# Design review: a nanobody against a bacterial winged helix-turn-helix protein

The target is a bacterial winged helix-turn-helix domain-containing protein.

Target sequence: MAHDPQRQIAAYFRKGGRLTVKRAWDMFGTTELRRIVSRLRKGGMDIVSRWVSIETRDGRQQRVKEYSRTDYIVCHVKKNYGQNLLNTV

Starting nanobody, numbered sequentially along the chain: EVQLQASGGGFVQPGGSLRLSCAASGSISSLNLVGWFRQAPGKEREFVSAIATGGSGRSYYADSVKGRFTISRDNSKNTVYLQMNSLRAEDTATYYCAPYGAFFNPGDPRYWGQGTQVTVSS

This is the structural model for those sequences.
Amino acid sequence: MAHDPQRQIAAYFRKGGRLTVKRAWDMFGTTELRRIVSRLRKGGMDIVSRWVSIETRDGRQQRVKEYSRTDYIVCHVKKNYGQNLLNTV
Amino acid sequence: EVQLQASGGGFVQPGGSLRLSCAASGSISSLNLVGWFRQAPGKEREFVSAIATGGSGRSYYADSVKGRFTISRDNSKNTVYLQMNSLRAEDTATYYCAPYGAFFNPGDPRYWGQGTQVTVSS
Repeated sequence: MAHDPQRQIAAYFRKGGRLTVKRAWDMFGTTELRRIVSRLRKGGMDIVSRWVSIETRDGRQQRVKEYSRTDYIVCHVKKNYGQNLLNTV
Repeated sequence: EVQLQASGGGFVQPGGSLRLSCAASGSISSLNLVGWFRQAPGKEREFVSAIATGGSGRSYYADSVKGRFTISRDNSKNTVYLQMNSLRAEDTATYYCAPYGAFFNPGDPRYWGQGTQVTVSS
């Protein structure tokens, strides 16, 4: 039973999770992802976003915003530049 | 669309220091993150350092530069800095600064302006 979507989403981000509005609804039963992200940012969590394309049920492409912690760049630096990077303090 | 311009390169002897600047045409807090990259002639472009431009300002460094380079930001001036100390010949490259999207779409040429040349030589 979801008790507090904001706490659940914060824990998910700390584990390296990525969320769109749809995934937040599917996983945590909330339509308030943007508001939750705003509150987590004010509380000091380094959350970044980018536009990603998803395929809708009718086969169209739709751009949606995907949220994650800044640490998400670590895997992309490895993938796109062949480098390991060190996290900050 | 916010644009980034790298500057501050030059000639320096090994062991020397330089500070690079990355000036934004608008608010850097809207960019989420700014990264420094470099490319030497005949080599692939590589990651150097990055800083979150919102939130707490978390920073990241390539193994080869950690302890020698320091990234920082001044959001009031919409500028990110790369302080490069203890420079070595292998740091010789064109240095670029680029926004968060460059980490995912490095093939988009619009991320990679003219850059700024750093040459470390005796």

Every structure and every change in binding described here is a computed prediction, not a measurement.

Mutant 1. Changing Tyr100 to Glu in CDR3 is expected to make the binder much tighter than the starting design. The tyrosine lies against target Val48, Ser49, Arg50 and Ile73, whereas the glutamate hydrogen-bonds to the backbone and side chain of Ser49. Binder Leu33 and Phe104 take over contact with Val48 from binder Asn32. This target strand seems to suit a polar partner better than a bulky ring. The mutant becomes the baseline.

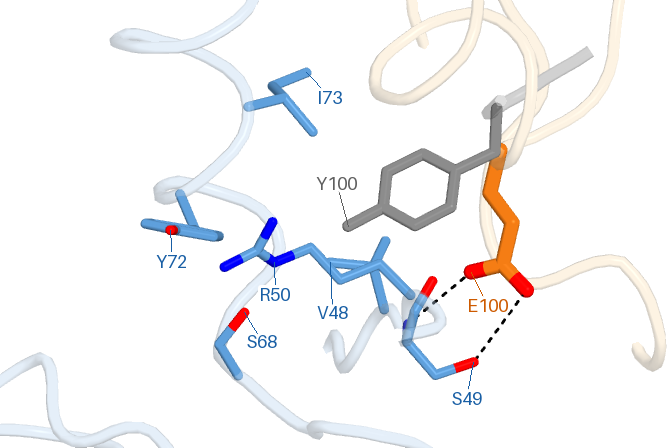
Tyr100 to Glu beside target Val48, Ser49, Arg50 and Ile73, with the old side chain gray, the new one orange and target residues blue. In every panel, a dashed line is a polar contact in that particular model; the text follows the consensus of the predictions, so the two can differ.

Mutant 2. Gly54 to Arg in CDR2, with Pro109 to Tyr in CDR3, is predicted to weaken binding greatly. Gly54 only grazes target Arg41 and Asp46, and Arg54 finds no lasting partner. Position 109 stays clear of the target either way, while binder Arg58 loses a hydrogen bond to target Asn87. These small changes hardly explain the drop. The baseline stays.

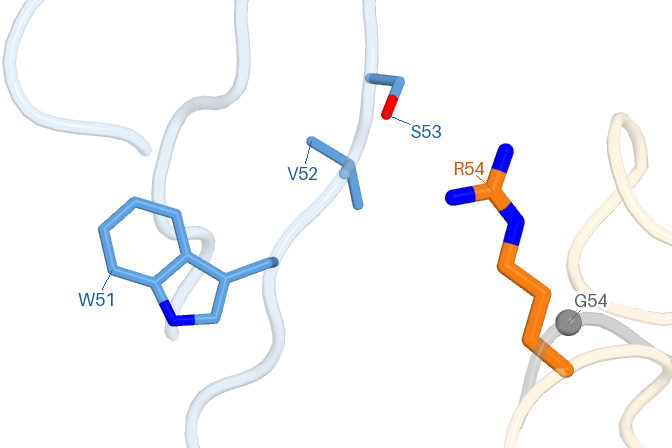
Gly54 to Arg near target Trp51, Val52 and Ser53, with the old binder laid onto the new pose.

Mutant 3. The Phe104 to Lys variant is predicted to bind far less strongly. The CDR3 phenylalanine nestles among target Val48, Arg50, Tyr72, Ile73 and His76, and with lysine the complex cannot be modelled reliably. A flexible, positive side chain is plausibly a poor substitute for a ring in this largely nonpolar patch beside an arginine. Phe104 is kept.

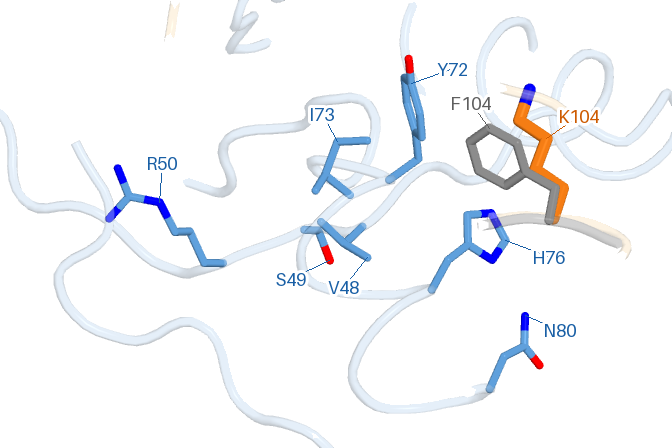
Phe104 to Lys with target Val48, Arg50, Tyr72, Ile73 and His76.

Mutant 4. If we introduce Leu31 to Ser and Asn32 to Ser in CDR1, we expect much looser binding. Position 31 has no persistent target contact before or after. Asn32 hydrogen-bonds to target Arg41, while Ser32 instead bonds to the Ile47 backbone and touches Val48. Losing the Arg41 link may matter, though a change in loop shape from Ser31 is also possible. Neither substitution is kept.

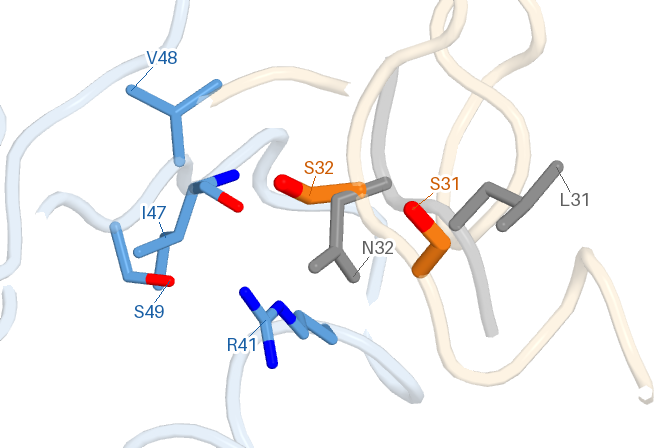
Leu31 to Ser and Asn32 to Ser near target Arg41, Ile47, Val48 and Ser49.

Mutant 5. Ser56 to Gly is expected to make the binder looser than the baseline. This CDR2 serine hydrogen-bonds to the backbone of target Gly44 and holds Asp46 through both backbone and side chain. Glycine keeps none of this. The binder shifts, gaining CDR3 contacts with target Tyr72 and Tyr81 but losing the bond from its Asn32 to Arg41. The serine appears to pin CDR2 to the target loop, and it stays.

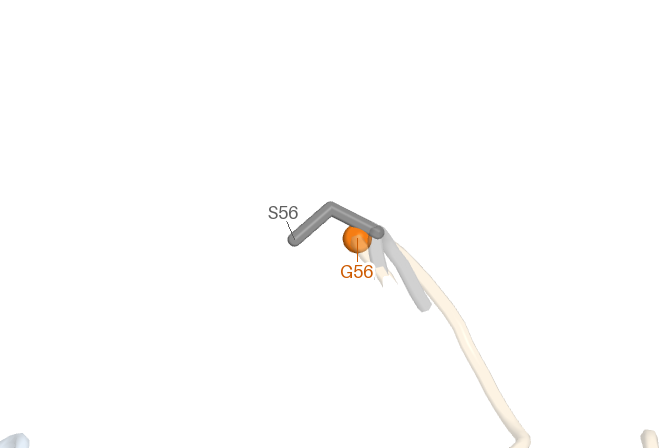
Ser56 to Gly, with the old binder laid onto the new pose and no target residue near enough to draw.

Mutant 6. In CDR3, Phe103 to Leu is predicted to weaken binding. The ring spans Ile73 and Val77 on a target helix. Leucine keeps Ile73 and the backbone hydrogen bond to target Asn80, but no longer reaches Val77, which suggests it is too small. The binder moves, its Asn32 trading target Arg41 for Arg50 and its Glu100 forming a salt bridge with Arg50. The baseline is unchanged.

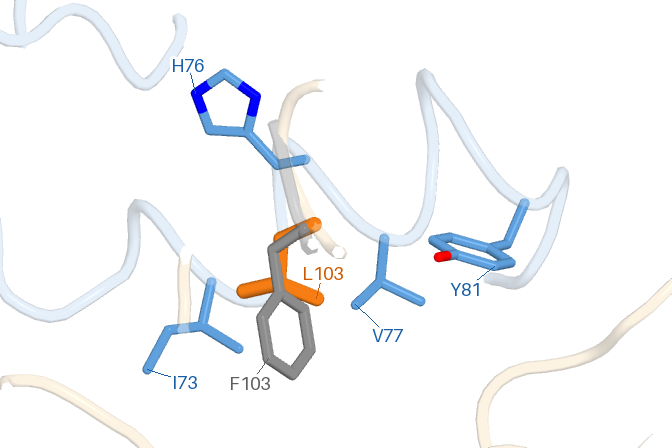
Phe103 to Leu beside target Ile73, His76, Val77 and Tyr81, with the old binder laid onto the new pose.

Mutant 7. The variant with Asn32 to Asp and Gly54 to Arg is predicted to bind more strongly. Asp32 turns the hydrogen bond with target Arg41 into a salt bridge, touches Val48, and bonds to the side chain and backbone of Ser49, while binder Glu100 gives up that backbone bond. Arg54 rests against Arg41 despite their like charges. The acid may offset this repulsion, but neither substitution is tested alone. Both enter the baseline.

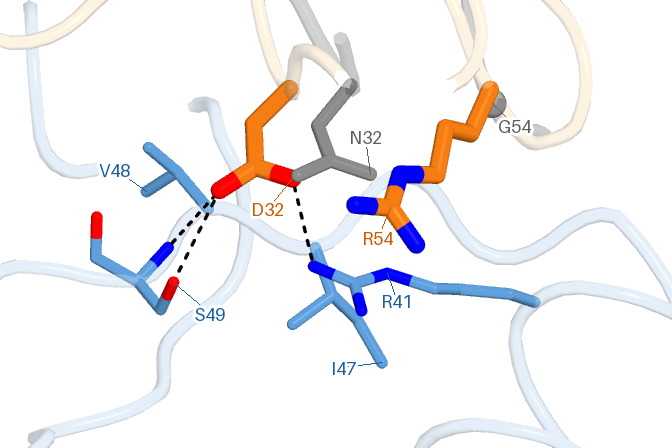
Asn32 to Asp and Gly54 to Arg beside target Arg41, Ile47, Val48 and Ser49.

Mutant 8. If we introduce Ala52 to Tyr and Gly57 to Lys in CDR2, the prediction is much looser binding. Ala52 touches target Asp46, and the Gly57 backbone hydrogen-bonds to it. Tyr52 bonds instead to the target Thr70 backbone, and Lys57 has no stable partner. Binder Asp32 leaves target Arg41 for Arg50, and Glu100 pairs with target Arg18 and Arg50. The larger side chains may crowd CDR2 off Asp46. Both are dropped.

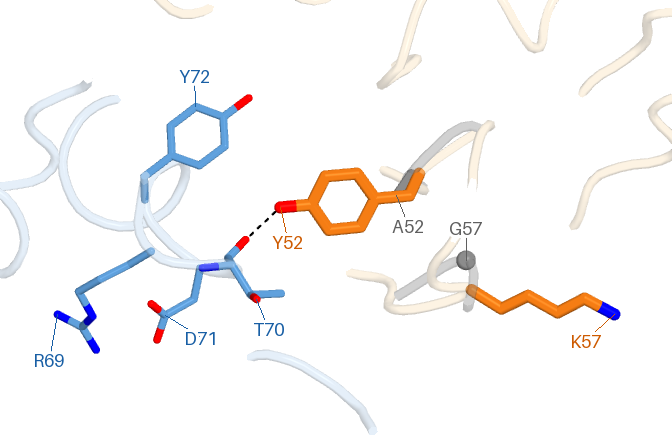
Ala52 to Tyr and Gly57 to Lys near target Arg69, Thr70, Asp71 and Tyr72, with the old binder laid onto the new pose.

Mutant 9. Gly57 to Asp with Phe104 to Leu is expected to make the binder looser than the baseline. Asp57 loses the backbone bond to target Asp46, whose charge may repel it. Leu104 retains only target His76, letting go of Val48, Arg50 and Tyr72. The binder repositions, and its Asp32 parts from target Arg41. Either substitution could be responsible, and neither is kept.

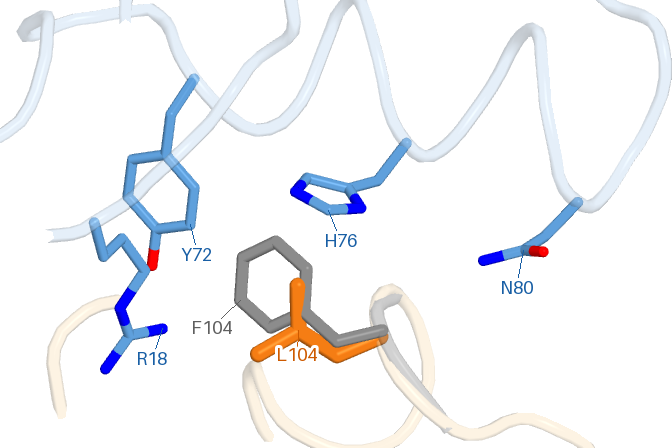
Phe104 to Leu near target Arg18, Tyr72, His76 and Asn80, with the old binder laid onto the new pose.

Mutant 10. In CDR2, Gly57 to Thr alone is predicted to weaken binding greatly. The backbone bond to target Asp46 disappears, and binder Asp32 again swaps Arg41 for Arg50. Positive, negative and neutral replacements all lose the Asp46 bond, so the loop probably needs the small size or backbone freedom of glycine. Gly57 stays.

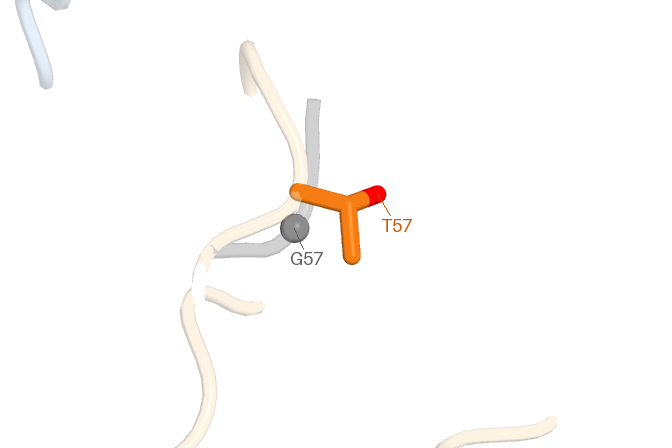
Gly57 to Thr, with the old binder laid onto the new pose and no target residue near enough to draw.

Mutant 11. The variant with Arg58 to Asp and Phe104 to Tyr is predicted to bind far less strongly. In CDR2, Arg58 forms a salt bridge with target Asp71 and contacts Asp46 and Val89, although it sits near the like-charged Arg69. The mutant yields no trustworthy complex. An acid between two target aspartates is a plausible cause, but the added hydroxyl at 104 may also fit poorly beside target Tyr72 and His76. The baseline stands.

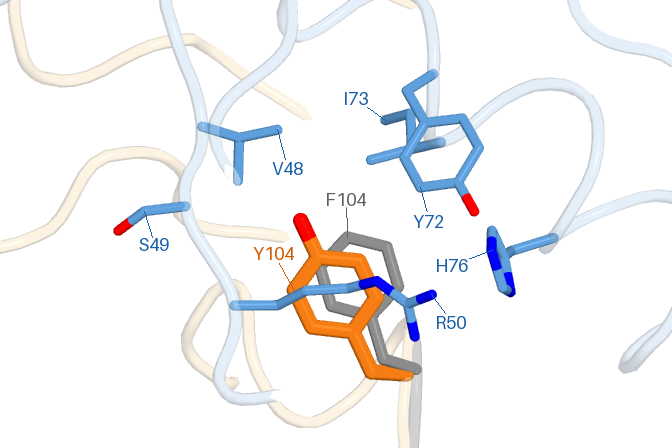
Phe104 to Tyr with target Val48, Arg50, Tyr72 and His76, the variant laid onto the earlier design's pose.

Mutant 12. If we introduce Asp32 to Ser and Arg54 to Leu, we expect looser binding. Ser32 keeps target Val48 and the Ser49 backbone bond, but loses the Arg41 salt bridge and the bond to the Ser49 side chain. Leu54 still touches Arg41, now without a like charge. That relief seems not to make up for the missing acid, though the effects cannot be separated. Asp32 and Arg54 stay.

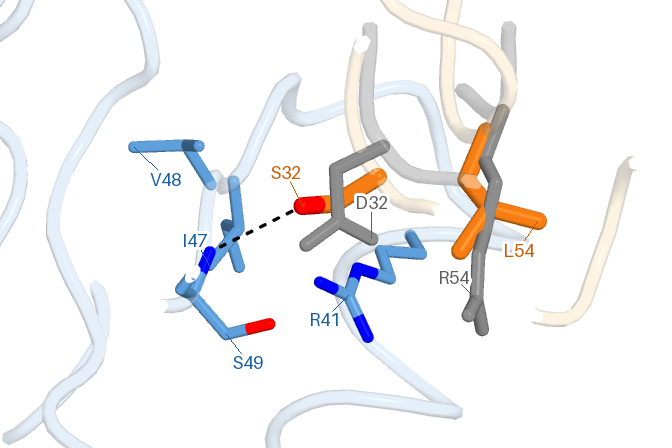
Asp32 to Ser and Arg54 to Leu beside target Arg41, Ile47, Val48 and Ser49.

Mutant 13. Thr53 to Ile in CDR2, with Gly107 to Asn in CDR3, is expected to make the binder tighter than the baseline. Neither position holds a contact with the target before or after, so the contacts do not explain the gain. An effect on loop shape is possible. Both substitutions are carried forward.

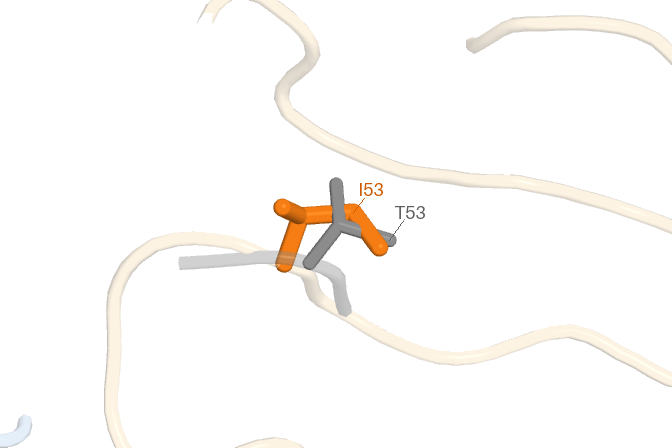
Thr53 to Ile, with no target residue near enough to draw.

Mutant 14. In CDR3, Gly101 to Ala is predicted to weaken binding. Neither residue engages the target, yet binder Leu33 moves from target Val48 and Ile73 to Val74, and binder Ser56 no longer rests against Gly44. The added methyl may alter the loop and disturb the fit indirectly. Gly101 is kept.

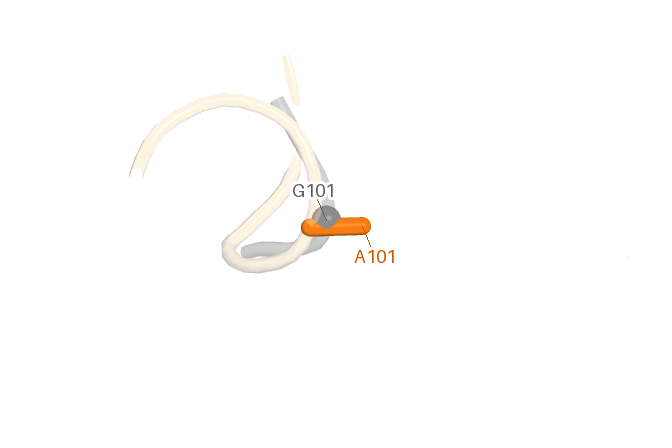
Gly101 to Ala, with no target residue near enough to draw.

Mutant 15. The variant with Arg54 to Trp and Ser56 to Thr is predicted to bind far less strongly. In the baseline, Arg54 lies along target Arg41 and Ser56 hydrogen-bonds to Gly44 and Asp46. With both replaced, no dependable arrangement emerges. A large ring and a branched side chain may overfill this close-fitting turn, though their shares are unknown. Both are dropped.

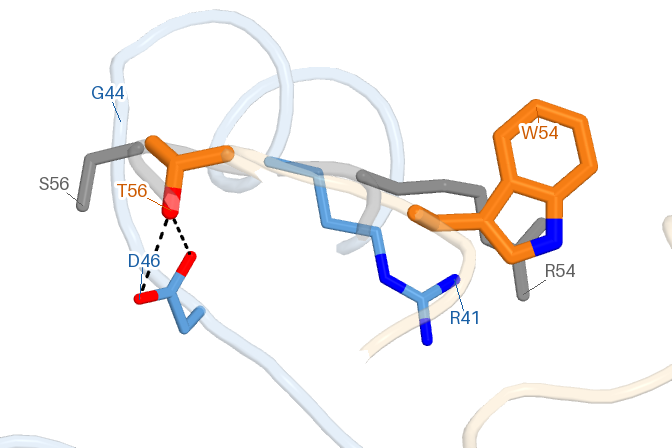
Arg54 to Trp and Ser56 to Thr with target Arg41, Gly44 and Asp46.

Mutant 16. If we introduce Pro106 to Asp in CDR3, the prediction is much looser binding. The proline sits against target Asn80, and the aspartate finds no partner. Binder Leu33 also loses target Val48 and Ile73, and Ser56 loses its backbone-to-backbone bond with Gly44. The spread of these losses suggests that the rigid proline helps hold CDR3, and with it the binder, in place. Pro106 stays.

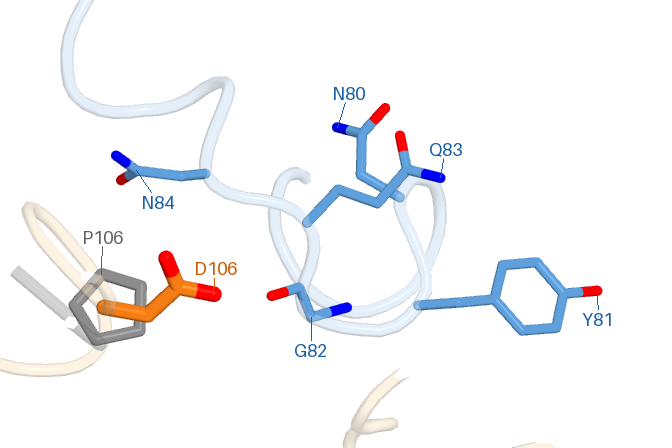
Pro106 to Asp near target Asn80, Tyr81 and Gln83.

Mutant 17. Phe104 to Ala is expected to make the binder much looser than the baseline. Alanine touches only target Arg50, losing Val48, Tyr72 and His76. The binder shifts, and its framework Phe37 leaves target Tyr81. Since this is a single substitution, it supports the view that the ring anchors CDR3. The baseline is unchanged.

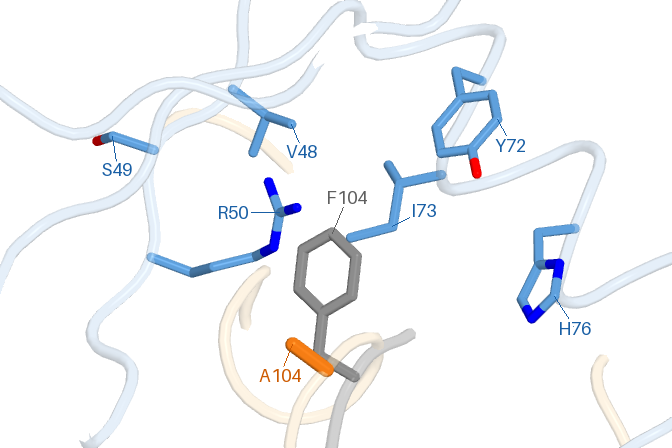
Phe104 to Ala with target Val48, Arg50, Tyr72 and His76.

The best design is mutant 13, which carries Asn32 to Asp, Thr53 to Ile, Gly54 to Arg, Tyr100 to Glu and Gly107 to Asn. It is predicted to bind far more strongly than the starting design, and its interface is modelled with confidence.

Final sequence: EVQLQASGGGFVQPGGSLRLSCAASGSISSLDLVGWFRQAPGKEREFVSAIAIRGSGRSYYADSVKGRFTISRDNSKNTVYLQMNSLRAEDTATYYCAPEGAFFNPNDPRYWGQGTQVTVSS

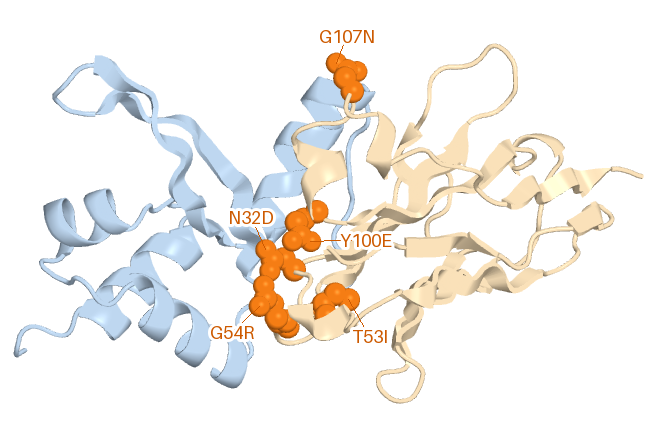
The final complex, with the target pale blue, the binder pale orange and side chains that differ from the start as orange spheres.

The predictions favor a binder with polar partners for target Arg41 and Ser49. Asp32 serves both, alongside Arg54. Glutamate is strongly preferred to tyrosine at binder position 100, although in the final model it rests against target Val48. For the target loop at Gly44 and Asp46, the predictions favor a compact CDR2 with Ser56 and Gly57, followed by Arg58 to pair with target Asp71.

On the target helix from Tyr72 to Asn80, they favor phenylalanines at binder positions 103 and 104, supported by Gly101 and Pro106. Binder Leu33 and framework Phe37, Phe47 and Tyr60 add nonpolar contact, and Tyr61 hydrogen-bonds to the backbone of target Leu86, but none of these is varied here. Ile53 and Asn107 are favored as a pair, for reasons that remain unclear.

The predictions argue against shrinking either CDR3 ring, putting a positive charge at 104, adding a side chain at 57 or 101, or giving up Ser56 or Pro106. New salt bridges to target Arg50 deserve caution, since here they come with loss of the link between binder position 32 and Arg41, and with weaker predicted binding.